# Substitutions in a nanobody against a TonB C-terminal domain-containing protein

The target is a TonB C-terminal domain-containing protein from Sphingomonadales.

Target sequence: MPRTSQSPAAEAPQAYGPAFTPAPGDTPQIAGSGPNGEPLYAARWYRRPYDDELAGYLSTAQGPGWGLIDCRTAPDFRVEDCVVVGESPRGSGLGKAVQAAAWQFKVRPPQRGGRPMVGEWVRIRIDYQLRPRANRFEG

Starting nanobody, numbered sequentially along the chain: QVQLQESGGGLVQAGGSLRLSCAVSGITVRDNFMYWYRQAPGKQRELVAIIADNGRTYYADSAKGRFTISRDNTKNTVYLQMDNLKPEDTAVYYCNAPVNGRLYWGQGTQVTVSS

Co-folded model of the target and the binder:
Amino acid sequence: MPRTSQSPAAEAPQAYGPAFTPAPGDTPQIAGSGPNGEPLYAARWYRRPYDDELAGYLSTAQGPGWGLIDCRTAPDFRVEDCVVVGESPRGSGLGKAVQAAAWQFKVRPPQRGGRPMVGEWVRIRIDYQLRPRANRFEG
Amino acid sequence: QVQLQESGGGLVQAGGSLRLSCAVSGITVRDNFMYWYRQAPGKQRELVAIIADNGRTYYADSAKGRFTISRDNTKNTVYLQMDNLKPEDTAVYYCNAPVNGRLYWGQGTQVTVSS
């Protein structure tokens, strides 16, 4: 149920048969799927977007709130084919604003066996808050 | 294929006005975010204005109150009306659209504001 992070759970065994056992360095899959049923992974920033890079886009929506997109990872830490999967408040436009800003995102591809898996899908959440000053430690 | 073609730039005296146009093909301006960016010589490109798919707008502080972004959905065209121009507005102006994780750029149109 968490957003892009996966909680390692001793209570909910996730062991599959011997053919697939995640290694300690592997990027965890998360609940849900990509647009065509693809595996979905926790996103890891290569570089977080700066608030100044997002503010213009997010201000076109009726925040505060958040937008949630699923994107396919691409070379050079880019993402592409992003689809809006949620927003709050509903009807705010935050999902579309996050999608529009996504050309600026730098996201590490999921890893398996020490290899980057470019082309796999990640879920990205961007929080938009109206703050008097502090802006980068909430998200 | 997405194509963006800017026009309407030129030389203008300080205090004057210009209207930039951006003809768009390959995407629908109604359904997409559209941007204006500019780049002055020796400087990084900077965002000037956004028009979102829902019609809401954003302006950089340097443009607010003087510039107006708009669109004509039937002509699939985006505009930037620039009033009370200042020499620091001298730059190449680019119309932009984000498509599939990349930002598409036109060739740009030069705006030169003389004092």

Every structure and binding effect described here is a computed prediction, not a measurement.

## Round 1: R102L

Binder Arg102, in CDR3, sits close to another positive charge, target Arg78. Against the parent sequence, the R102L variant loses heavily on predicted affinity.

With leucine here, the binder cannot be placed reliably on the target. Removing a charge repulsion looks helpful on paper, so the contacts do not explain the loss.

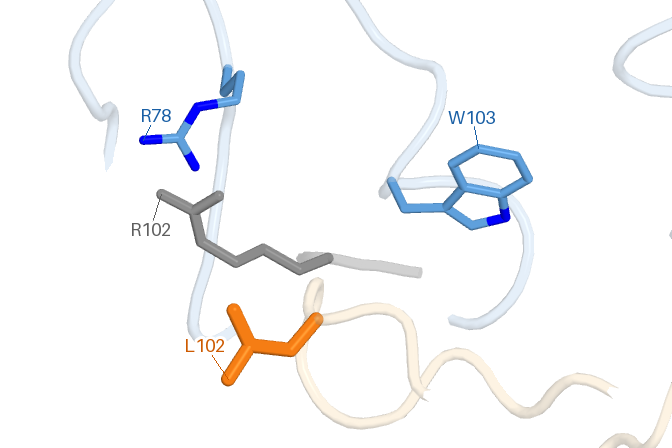
R102L near target Arg78 and Trp103, with the old side chain gray, the new one orange and target residues blue. Throughout, dashed lines are the polar contacts of just the one model drawn; the text counts only contacts that most of the models share.

## Round 2: L103R

Next door, binder Leu103 rests against the target's Trp103. For the L103R variant, the interface is predicted to bind far worse.

No dependable binding arrangement emerges. A long, charged side chain may be hard to accommodate beside the indole ring.

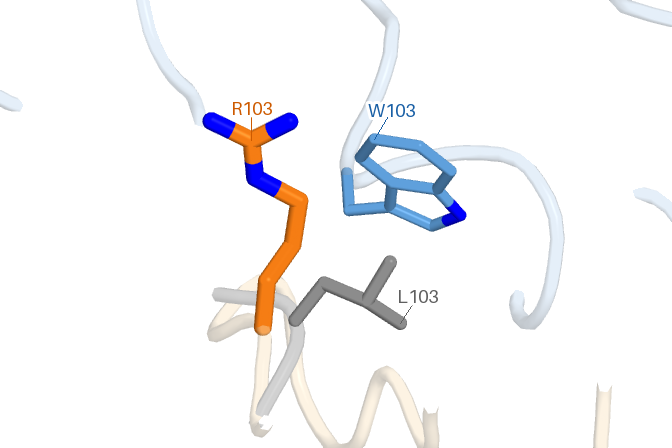
L103R beside target Trp103.

## Round 3: G101W

Binder Gly101, also in CDR3, only grazes target Arg78, Val79, Glu80 and Trp103. Carrying G101W, the binder forms a modelled interaction much weaker than that of the parent sequence.

The tryptophan lies against target Glu80, Asp81, Cys82 and Gln99, and binder Asn54 gains a hydrogen bond to the backbone of target Thr60. Despite these contacts, the loop probably needs glycine's small size or flexibility.

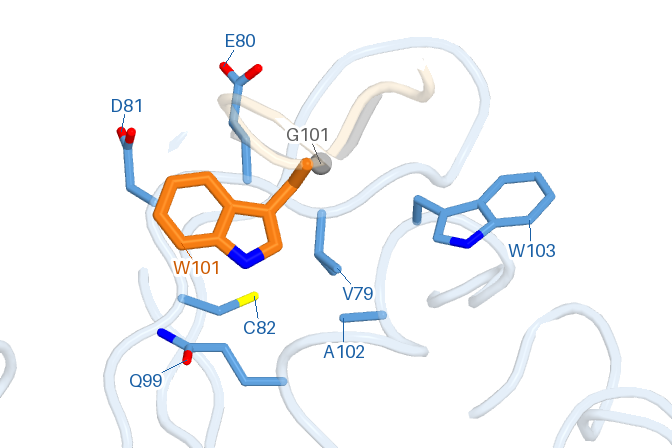
G101W among target Val79, Glu80, Asp81, Cys82 and Gln99.

## Round 4: L103V

This substitution shortens binder Leu103, which touches target Trp103. L103V may render the binder less potent at binding than the parent sequence, according to the prediction.

Valine still reaches the tryptophan, and binder Pro98 and Trp105 now touch it too. The contacts offer no clear reason for the decline.

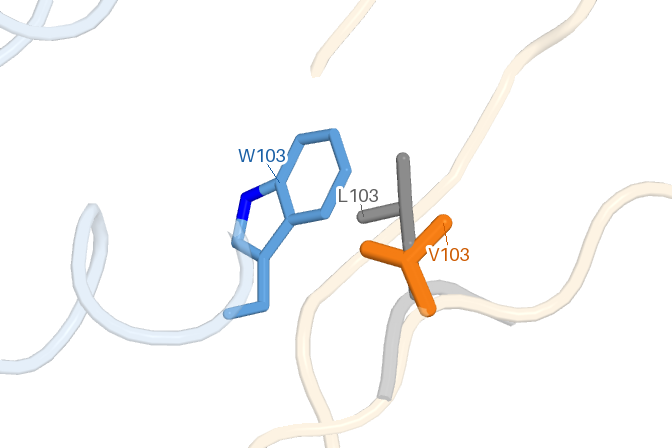
L103V next to target Trp103.

## Round 5: Y58K

In CDR2, binder Tyr58 lies over Gly56 in a target helix. The Y58K variant's predicted binding underperforms the parent sequence by a wide margin.

The modelled complex is too uncertain to assign contacts. Glycine leaves a helix backbone exposed, and a flat ring plausibly covers that patch better than a flexible lysine.

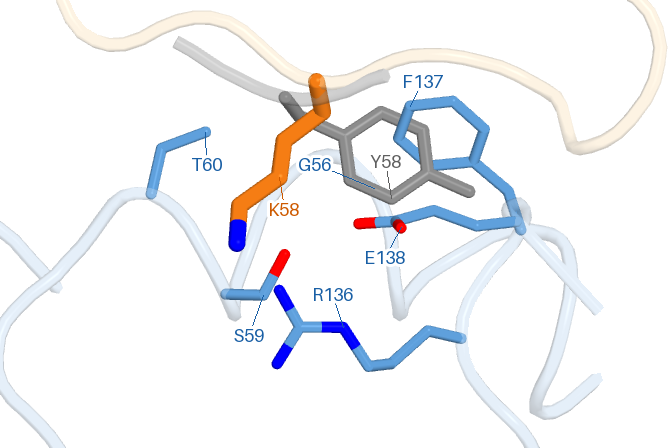
Y58K with target Gly56, Ser59 and Thr60.

## Round 6: N100K

Binder Asn100, in CDR3, hydrogen-bonds to the backbone of target Asp81. Here's the takeaway for N100K: predicted binding holds roughly steady, and the parent sequence stays.

Lysine leans on target Asp81 and forms backbone-to-backbone hydrogen bonds with it and Cys82. Binder Asn54 also bonds to the backbone of target Thr60, and binder Arg102 is no longer near target Arg78. Main-chain bonds need no particular side chain, which may explain the tolerance.

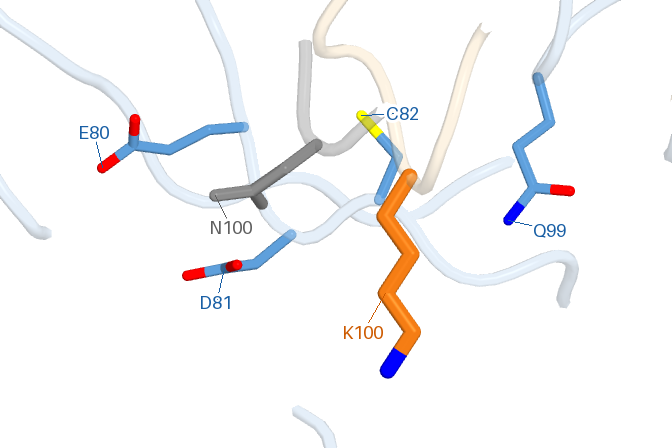
N100K with target Glu80, Asp81, Cys82 and Gln99.

## Round 7: Y35L

In CDR1, binder Tyr35 presses on target Tyr57 and hydrogen-bonds to the backbone of target Ala100. Against the parent sequence, the Y35L variant wins on predicted affinity and is carried forward.

Leucine keeps the Tyr57 contact but gives up the hydrogen bond. Binder Tyr37 also loses its bond to target Tyr57, while binder Arg102 parts from target Arg78. A smaller hydrophobic residue may let the surfaces settle together more comfortably, outweighing the lost bonds.

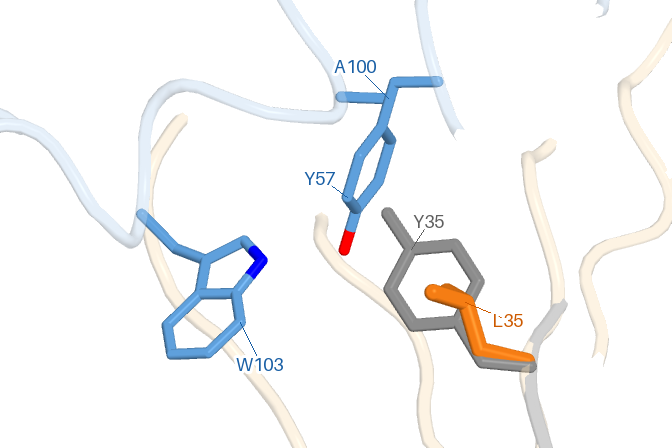
Y35L with target Tyr57, Ala100 and Trp103.

## Round 8: L103I

With Leu35 in place, binder Leu103, the neighbor of target Trp103, changes to its isomer. For the L103I variant, the interface is predicted to bind better, making Y35L/L103I the parent sequence.

Isoleucine stays against the tryptophan. Binder Tyr37 regains its hydrogen bond to target Tyr57, and binder Asn100 adds bonds to target Gln99 and the Cys82 backbone. The benefit may therefore come from how the surrounding residues sit.

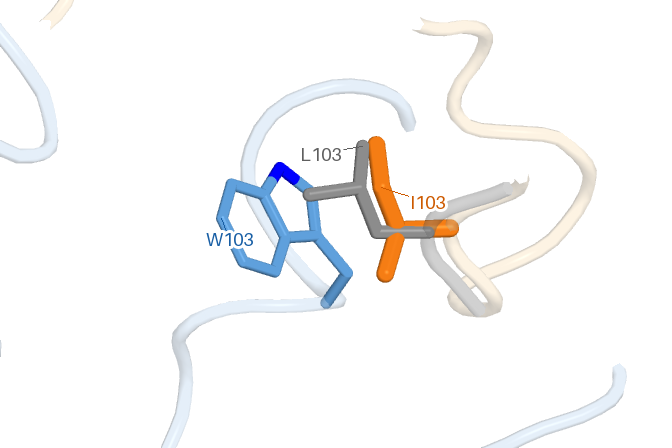
L103I beside target Trp103.

## Round 9: R56Y

Binder Arg56, in CDR2, rests on target Thr60 and hydrogen-bonds to the backbones of Ser59 and Thr60. Carrying R56Y, the binder forms a predicted interaction that roughly matches that of the parent sequence, so arginine stays.

Tyrosine still covers target Thr60 and bonds to target Gln62 instead. One polar contact seems to compensate for the others.

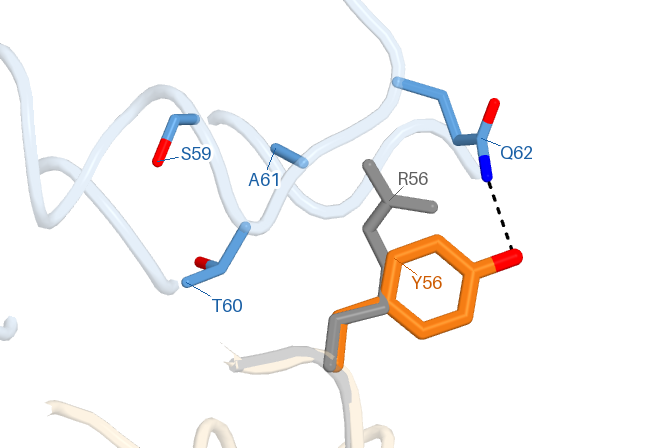
R56Y with target Ser59, Thr60, Ala61 and Gln62.

## Round 10: I103T

Binder Ile103, against target Trp103, becomes a smaller, polar threonine. I103T is expected to leave the binder about as potent at binding as the parent sequence, and is not kept.

Threonine maintains the tryptophan contact, although binder Tyr37 loses its own. A fully hydrophobic side chain appears unnecessary here.

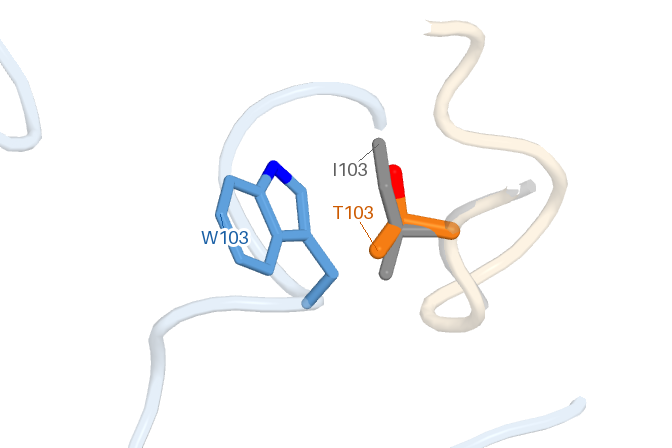
I103T next to target Trp103.

## Round 11: I103F

Now an aromatic ring replaces binder Ile103 beside target Trp103. The I103F variant's computed binding underperforms the parent sequence.

Phenylalanine meets the tryptophan, but binder Arg102 loses a contact it has been making with target Glu80. The extra bulk may disturb how CDR3 sits.

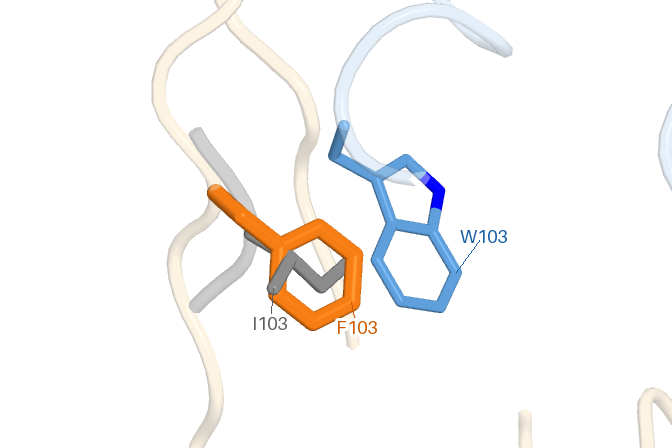
I103F alongside target Trp103.

## Round 12: G101V

In the current parent sequence, binder Gly101 skims target Val79, Cys82, Gln99, Ala102 and Trp103. Here's the takeaway for G101V: predicted binding deteriorates sharply.

Valine merely brushes target Glu80 and Asp81, while binder Asn100 and Arg102 stop resting on Asp81 and Glu80, respectively. Even a modest side chain seems to push the loop out of place.

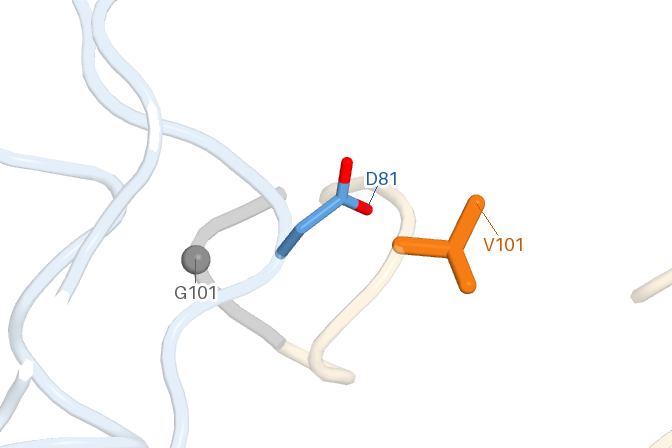
G101V near target Asp81, with the old binder overlaid on the new pose.

## Round 13: F33V

Binder Phe33, in CDR1, spans two target helices, touching Tyr57 on one and Lys96, Ala97 and Ala100 on the other. Against the parent sequence, the F33V variant loses on modelled affinity.

Valine reaches only target Ala100. New contacts from binder Ile50 to target Thr60 and from binder Asp53 to target Lys96 apparently cannot replace the ring's broad coverage.

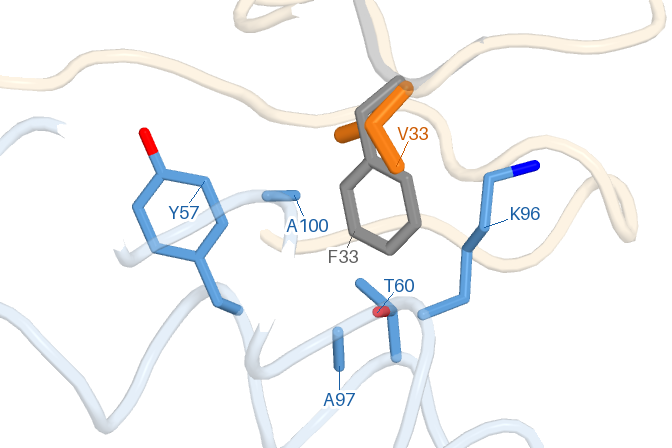
F33V with target Tyr57, Thr60, Lys96, Ala97 and Ala100.

## Round 14: R102K

Binder Arg102 lies against target Glu80. For the R102K variant, the interface is predicted to bind much as before, and arginine is retained.

Lysine loses the Glu80 contact and only grazes target Trp103. Set beside the leucine result, this suggests that a positive or at least polar residue matters more than that particular contact.

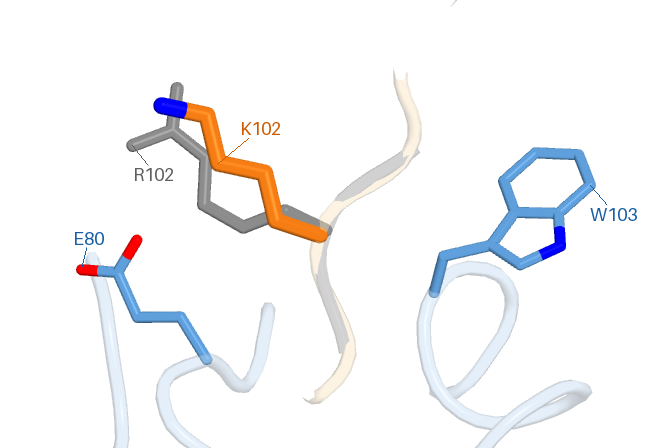
R102K with target Glu80 and Trp103.

## Round 15: G101L

Leucine replaces binder Gly101, which lightly touches target Val79, Cys82, Gln99, Ala102 and Trp103. Carrying G101L, the binder forms a predicted interaction far weaker than that of the parent sequence.

Leucine settles on target Asp81, but binder Asn100 and Arg102 lose their packing against the target, as they do with valine. All three replacements point to a spot with little room for a side chain.

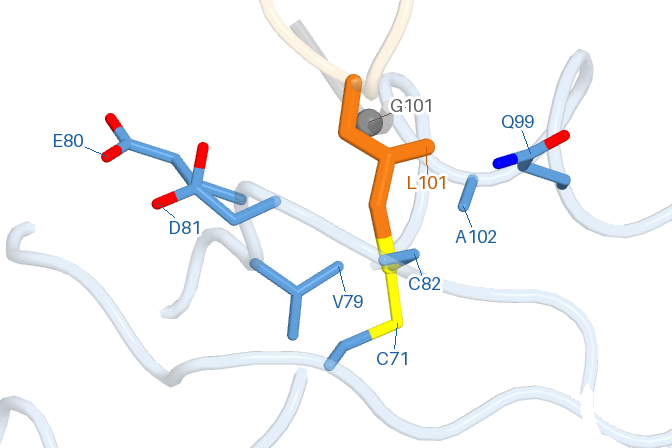
G101L among target Val79, Glu80, Asp81, Cys82 and Gln99.

## Round 16: I103G

This substitution removes the side chain that binder Ile103 lays against target Trp103. By prediction, I103G may leave the binder about equally potent at binding, and the parent sequence is unchanged.

Glycine hardly contacts the tryptophan, and binder Arg102 leaves target Glu80. However, binder Gly101 gains a backbone-to-backbone hydrogen bond with target Trp103, which may offset the lost packing.

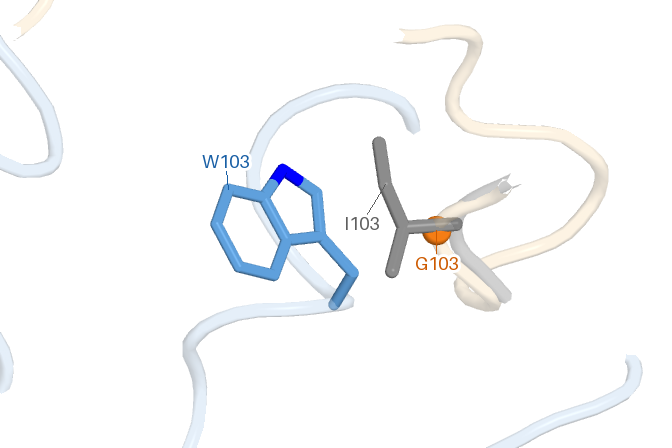
I103G beside target Trp103.

## Round 17: Y58L

Binder Tyr58, over target Gly56, becomes an aliphatic leucine. The Y58L variant's predicted binding falls far short of the parent sequence.

Leucine touches target Gly56 and Ser59. Binder Phe33 gains a contact with target Thr60, while binder Asn54 loses its hydrogen bond to that residue's backbone. With lysine also faring poorly, tyrosine's flat ring may be what counts.

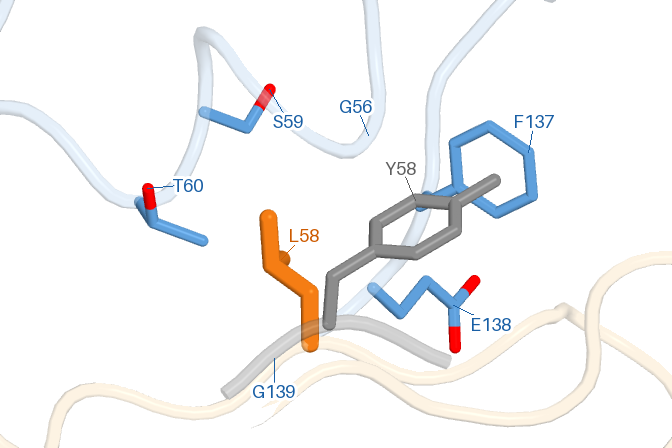
Y58L with target Gly56, Ser59 and Thr60.

## The final design: Y35L/L103I

The best design overall carries Y35L/L103I. It is predicted to bind better than the starting nanobody, and its interface is modelled with confidence.

Final sequence: QVQLQESGGGLVQAGGSLRLSCAVSGITVRDNFMLWYRQAPGKQRELVAIIADNGRTYYADSAKGRFTISRDNTKNTVYLQMDNLKPEDTAVYYCNAPVNGRIYWGQGTQVTVSS

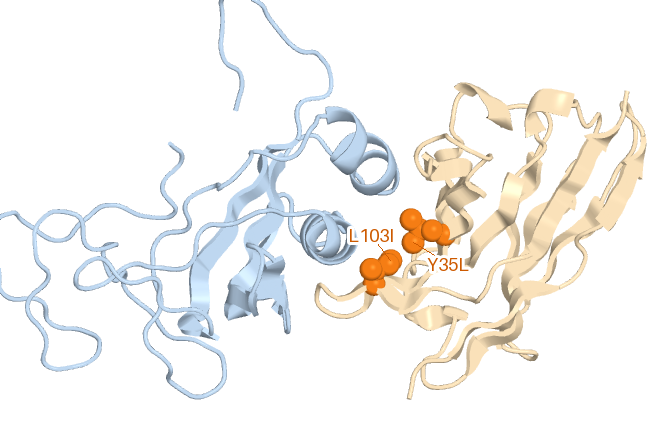
The final complex, with the target pale blue, the binder pale orange and the Y35L/L103I side chains as orange spheres.

## What this target wants from a binder

The predictions favor aromatic cover for the target's helices: binder Phe33 across target Tyr57, Lys96, Ala97 and Ala100, and binder Tyr58 over target Gly56. At binder position 35, they prefer leucine to tyrosine against target Tyr57. Binder Tyr37, Ile50 and Asp53, the last in a salt bridge with target Lys96, also line the modelled interface, though no substitution tests them.

In CDR3, the predictions favor glycine at 101 and arginine or lysine at 102. Binder position 103, facing target Trp103, follows no simple size rule: isoleucine beats leucine, and threonine and glycine do about as well as isoleucine. There is also latitude at binder position 100, where asparagine or lysine pairs with the target backbone, and at 56, where arginine or tyrosine supplies hydrogen bonding.

The binder changes they disfavor most are adding a side chain at 101, replacing Tyr58 with lysine or leucine, and placing leucine at 102 or arginine at 103. Valine at 33, and valine or phenylalanine at 103, carry smaller but clear predicted costs.